The starting design is a 112-residue nanobody modelled against a mostly helical patch of DndE, a bacterial DNA sulfur modification protein.

Target sequence: MIGAPVETVRVNELGKRHLSTLKRRTGIKNWNVICRWALCLSLADPSRPPVIDKGNWSNVEMSWSTFAGQYRELYALVLQARCQQDGFEGGQEVLAEQFRLHLHRGLTNLVSREETRDLKGFLGLVAS

Starting nanobody: EVQLVESGGGLVQAGGSLRLSCVASGITFGNLFLAWYRQPPGNERDWVATIIGNLIPDADSVKGRFTVSRDNAKNTLYLQMNSLEPEDTATYYCWDGFNNIWGQGTLVTVSS

Numbering runs sequentially along each chain, not by an antibody scheme. In the binder's CDR1 loop, L32 rests on target L41, and F33 on target C40, L74 and Y75. In CDR2, I52 meets target C40, L43 and A44, L55 meets target R82 and Q85, and P57 meets target L77. Framework W47 covers target L74 and L77. In CDR3, W95 lies against target Y71 and L74, and F98 against target W37.

All structures and binding changes here come from computer prediction, not laboratory measurement.

## Mutant 1: F98Y

Q: Is F98Y, in CDR3, likely to improve, impair or maintain binding?

A: It is predicted to impair binding. Tyrosine still lies against target W37 and adds target C40, but the backbone hydrogen bond that F98 makes to W37 disappears. The added hydroxyl may sit awkwardly on this largely nonpolar patch. The starting design stays.

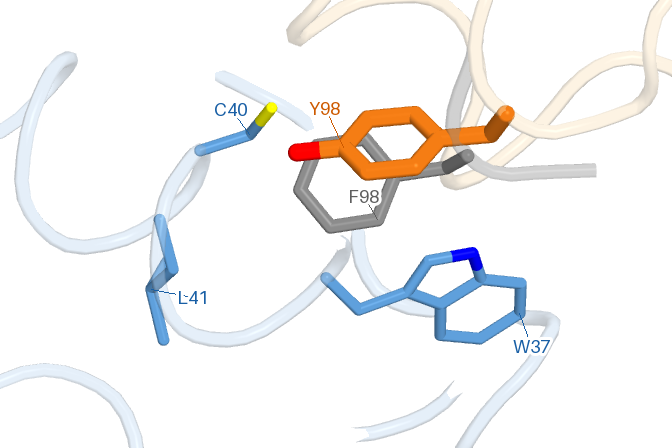
F98Y, with the old side chain gray, the new one orange, and target W37, C40 and L41 blue. These views use one predicted model apiece and draw its polar contacts as dashes; the text goes by what most predictions agree on, which may be fewer bonds.

## Mutant 2: I52F

Q: Does I52F, in CDR2, enhance binding?

A: No, predicted binding falls sharply, and the edit is dropped. Isoleucine fits against target C40, L43 and A44, whereas the mutant cannot be placed reliably on the target. The ring may be too bulky, though there are no dependable new contacts to confirm this.

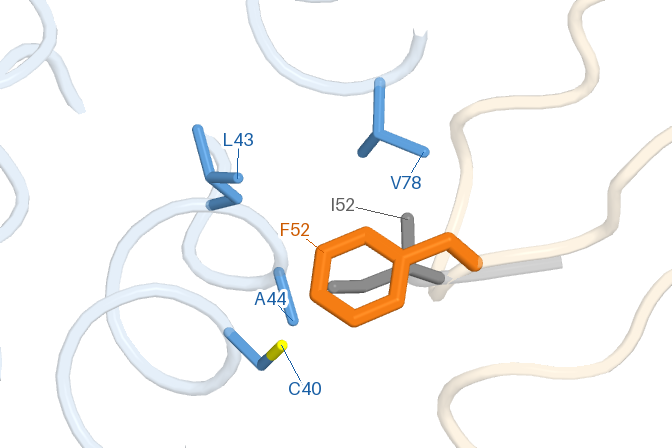
I52F beside target C40, L43, A44 and V78.

## Mutant 3: L55I

Q: True or false: L55I, in CDR2, changes binding very little.

A: False; predicted binding deteriorates, so the starting design remains. Isoleucine keeps target R82 and trades target Q85 for L43 and A81, while binder N100 gains target Y71. These contacts do not readily explain the decline.

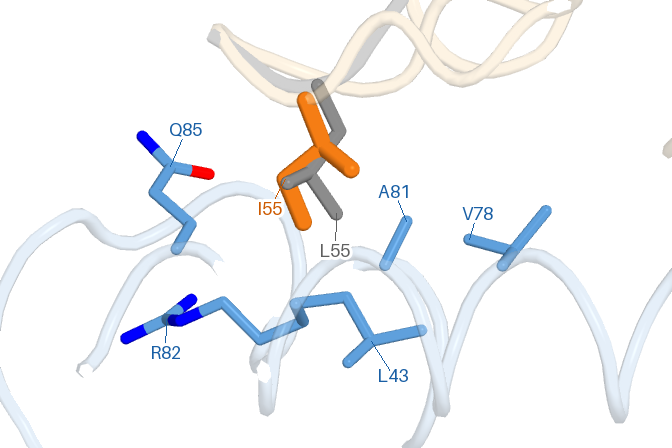
L55I with target L43, V78, A81, R82 and Q85.

## Mutant 4: I52L

Q: Could I52L give the binder a tighter hold?

A: Yes, the modelled hold is tighter, and I52L is carried forward. Leucine keeps target C40 and L43 but reaches V78 in place of A44. It is the same size as isoleucine and branches farther from the backbone, so shape probably accounts for the better fit between these helices.

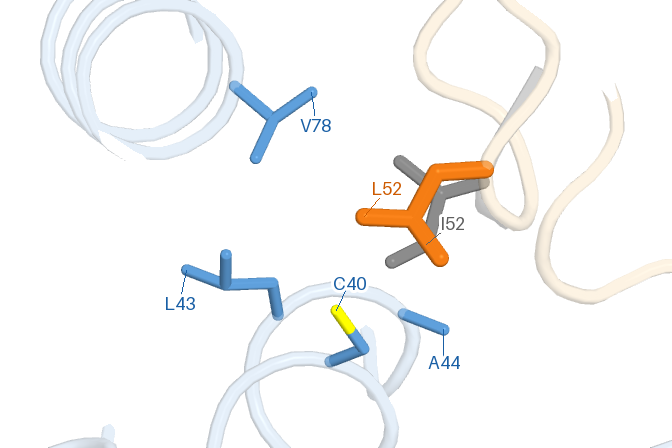
I52L among target C40, L43, A44 and V78.

## Mutant 5: F29Y and W95H

Q: Do F29Y in CDR1 and W95H in CDR3 improve, impair or maintain binding?

A: They are predicted to impair it, and neither is kept. Binder position 29 goes from grazing target A127 to resting on target W37. Histidine retains the packing and hydrogen bond that W95 now has with target Y71, but loses target L74. Reduced hydrophobic cover may be the cost, although neither edit is tested alone.

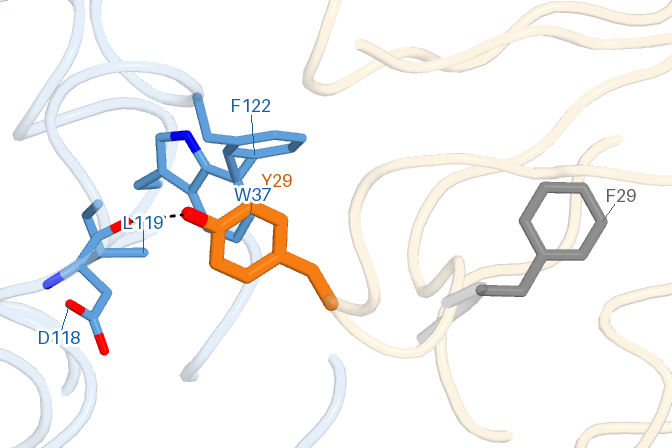
F29Y near target W37, D118, L119 and F122, with the old binder laid onto the new pose.

## Mutant 6: L55I and P57I

Q: Does combining L55I and P57I in CDR2 enhance binding?

A: Yes, predicted binding is enhanced, and both join I52L in the best design so far. Binder I57 keeps proline's contact with target L77 and exchanges A81 for V78. Binder I55 keeps target R82 but leaves Q85, which now hydrogen-bonds to the backbone of binder N54. L55I alone fares worse, hinting that P57I helps, but that earlier mutant lacks I52L, so the credit stays with the pair.

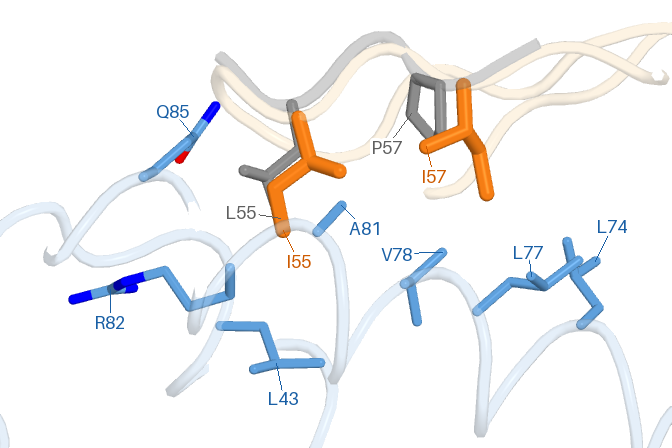
L55I and P57I with target L77, V78, A81, R82 and Q85.

## Mutant 7: L52I and I57T

Q: True or false: compared with the best design so far, L52I with I57T changes binding very little.

A: False; computed binding deteriorates greatly, and both are discarded. Binder position 52 swaps target C40 for A44, and threonine only brushes target L77, V78 and A81. The pose shifts, and binder N54 loses its bond to target Q85, though binder F29 and I55 gain contacts. A smaller, polar residue at 57 plausibly suits this greasy surface poorly, but the mutant also undoes a favorable edit.

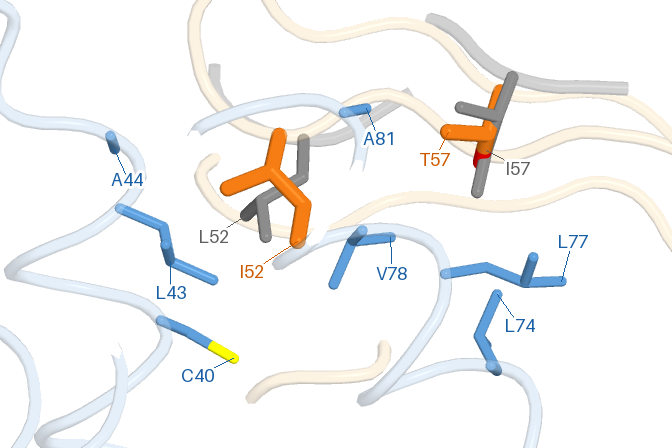
L52I and I57T with target C40, L43, A44, L77, V78 and A81.

## Mutant 8: I55V

Q: Could I55V tighten the hold on the target?

A: No, the predicted hold stays similar, and I55 remains. Valine keeps target R82 and adds V78 and A81. Binder F29 gains target L41 and L110, while binder W95 loses its hydrogen bond to target Y71. These changes may offset each other.

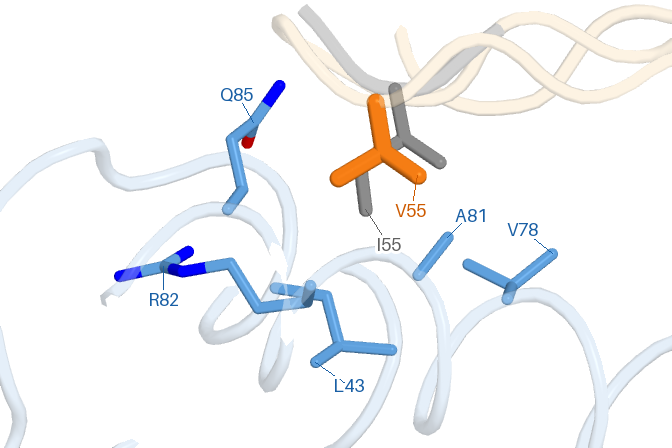
I55V beside target L43, V78, A81, R82 and Q85.

## Mutant 9: T28W

Q: Should T28W, in CDR1, improve, impair or maintain binding?

A: It is expected to maintain binding and is not adopted. Threonine only skims A127 and S128 at the target's end, and tryptophan finds no lasting contact. A large ring probably offers little without a surface to settle on.

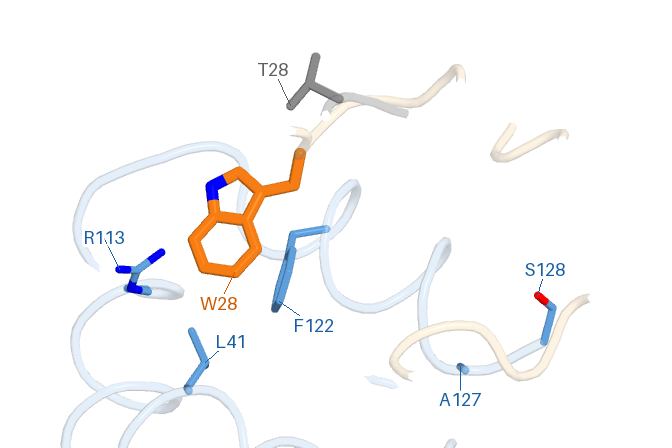
T28W with target L41, R113, F122, A127 and S128.

## Mutant 10: F33Y

Q: Does F33Y, in CDR1, enhance binding?

A: No, it greatly reduces predicted binding, so F33 stays. Both rings touch target C40, L74 and Y75, so the contacts alone give no explanation. One possibility is that the hydroxyl is buried, giving up water without gaining a hydrogen-bond partner.

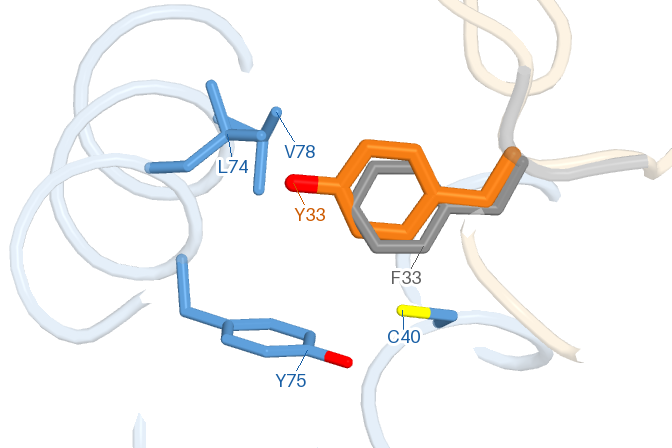
F33Y against target C40, L74, Y75 and V78.

## Mutant 11: N31L and F33Y

Q: True or false: the CDR1 pair N31L and F33Y changes binding very little.

A: False; modelled binding is weaker than in the best design so far, and neither is kept. Binder Y33 loses target L74, and position 31 goes from skimming target A127 and S128 to having no stable partner. Binder F29 gains target R113, and binder L32 gains target A44. The decline is milder than with F33Y alone, so N31L may compensate indirectly.

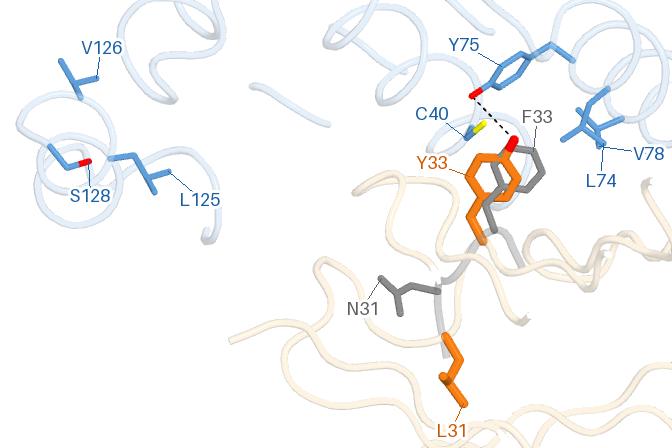
N31L and F33Y with target C40, L74, Y75, V126 and S128.

## Mutant 12: T28V and L32M

Q: Could T28V and L32M, both in CDR1, give a tighter hold?

A: No, the computed hold is about the same, and the pair is set aside. Valine, like threonine, hardly reaches target A127, and methionine only grazes target V126, where leucine now rests. This edge of the interface seems tolerant of modest changes.

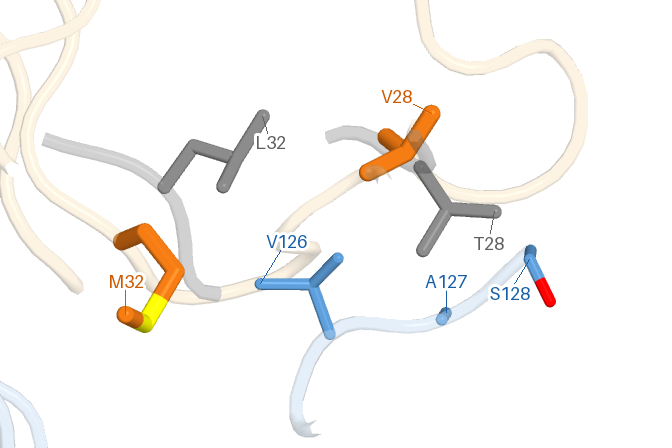
T28V and L32M near target V126, A127 and S128.

## Mutant 13: I55F

Q: Is I55F likely to improve, impair or maintain binding?

A: It is predicted to impair binding severely and is dropped. Phenylalanine keeps target R82 and adds Q85, and binder N31 and I57 gain contacts. However, the backbone hydrogen bonds from binder N54 to target Q85 and from binder F98 to target W37 vanish. The ring may unsettle a site that accommodates smaller aliphatic side chains.

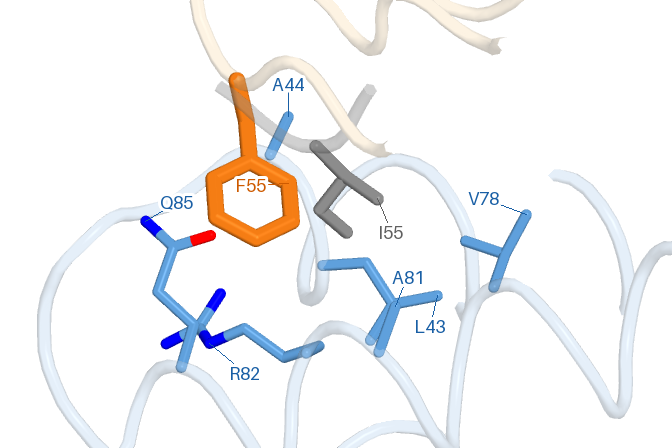
I55F with target L43, A44, V78, A81, R82 and Q85.

## Mutant 14: G53R

Q: Does G53R, in CDR2, enhance binding?

A: No, predicted binding drops steeply, and glycine stays. Arginine presses on target A44, which glycine scarcely touches, and binder I55 gains target V78. Despite the added contact, a long, charged side chain may crowd this spot, or the loop may need glycine's flexibility.

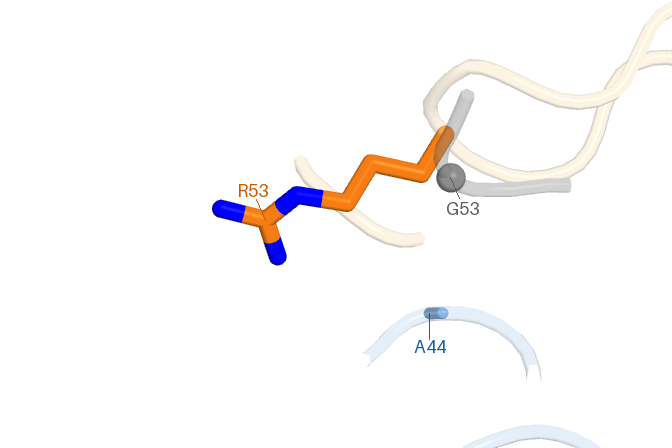
G53R next to target A44.

## Mutant 15: T28V and N99R

Q: True or false: T28V in CDR1 with N99R in CDR3 changes binding very little.

A: False; predicted binding improves, and both are carried forward. Binder T28 skims target A127 and S128, and binder N99 skims target L123, yet neither replacement makes a persistent contact. Instead, binder F29 gains target L110 and R113, and binder L32 gains target A44. The benefit may be indirect and cannot be assigned to either edit alone.

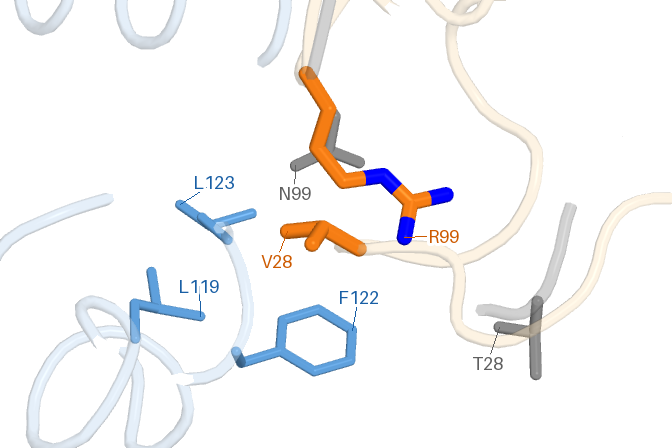
T28V and N99R near target L119, F122 and L123, with the old binder laid onto the new pose.

## Mutant 16: F98L

Q: Could F98L give the binder a tighter hold?

A: Yes, a tighter hold is predicted, and F98L is kept. Leucine preserves packing against target W37 and C40, though the backbone hydrogen bond to W37 goes. Binder G26 gains a backbone hydrogen bond with target V126, binder L52 reaches target A44, and binder R99 meets target W37, while binder F29, L32 and T50 lose contacts. Since F98Y loses the same bond and fares worse, side-chain fit probably matters more than that bond.

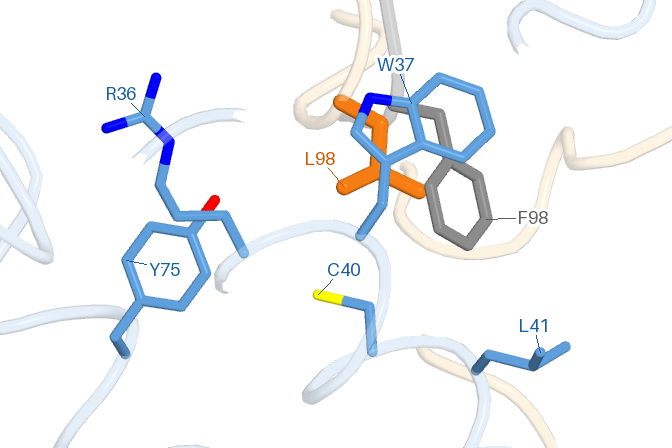
F98L with target R36, W37, C40, L41 and Y75.

## What the target wants

The best design overall carries T28V, I52L, L55I, P57I, F98L and N99R. It is predicted to bind far better than the start, with a confidently modelled interface.

Final nanobody: EVQLVESGGGLVQAGGSLRLSCVASGIVFGNLFLAWYRQPPGNERDWVATILGNIIIDADSVKGRFTVSRDNAKNTLYLQMNSLEPEDTATYYCWDGLRNIWGQGTLVTVSS

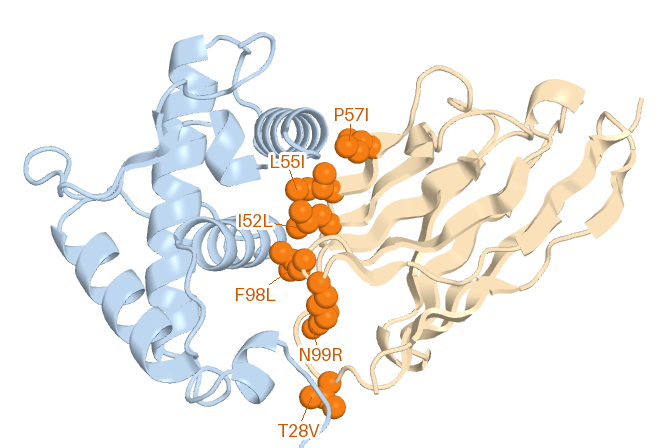
The final complex, with the target pale blue, the binder pale orange and side chains that differ from the start as orange spheres.

The predictions favor closely fitted hydrophobic side chains on the target's helices. Binder F33 covers target C40, L74 and Y75, while binder W47 and W95 extend the aromatic cover to target L77 and Y71. Leucine is favored at binder 52, against target C40, L43 and A44, and at binder 98, against target W37 and C40. Binder I55 and I57 are favored as a pair along target L43, L77, V78 and R82, with valine tolerated at 55.

The final hydrogen bonds all involve backbone atoms: binder G26, V28, N54 and R99 pair with target V126, G124, Q85 and L123, respectively. Binder position 28 appears to accept varied side chains.

In the binder, the predictions argue against phenylalanine at 52 or 55, tyrosine at 33 or 98, and arginine in place of G53. Threonine at 57 and histidine at 95 are also suspect, though each is tested only in a pair.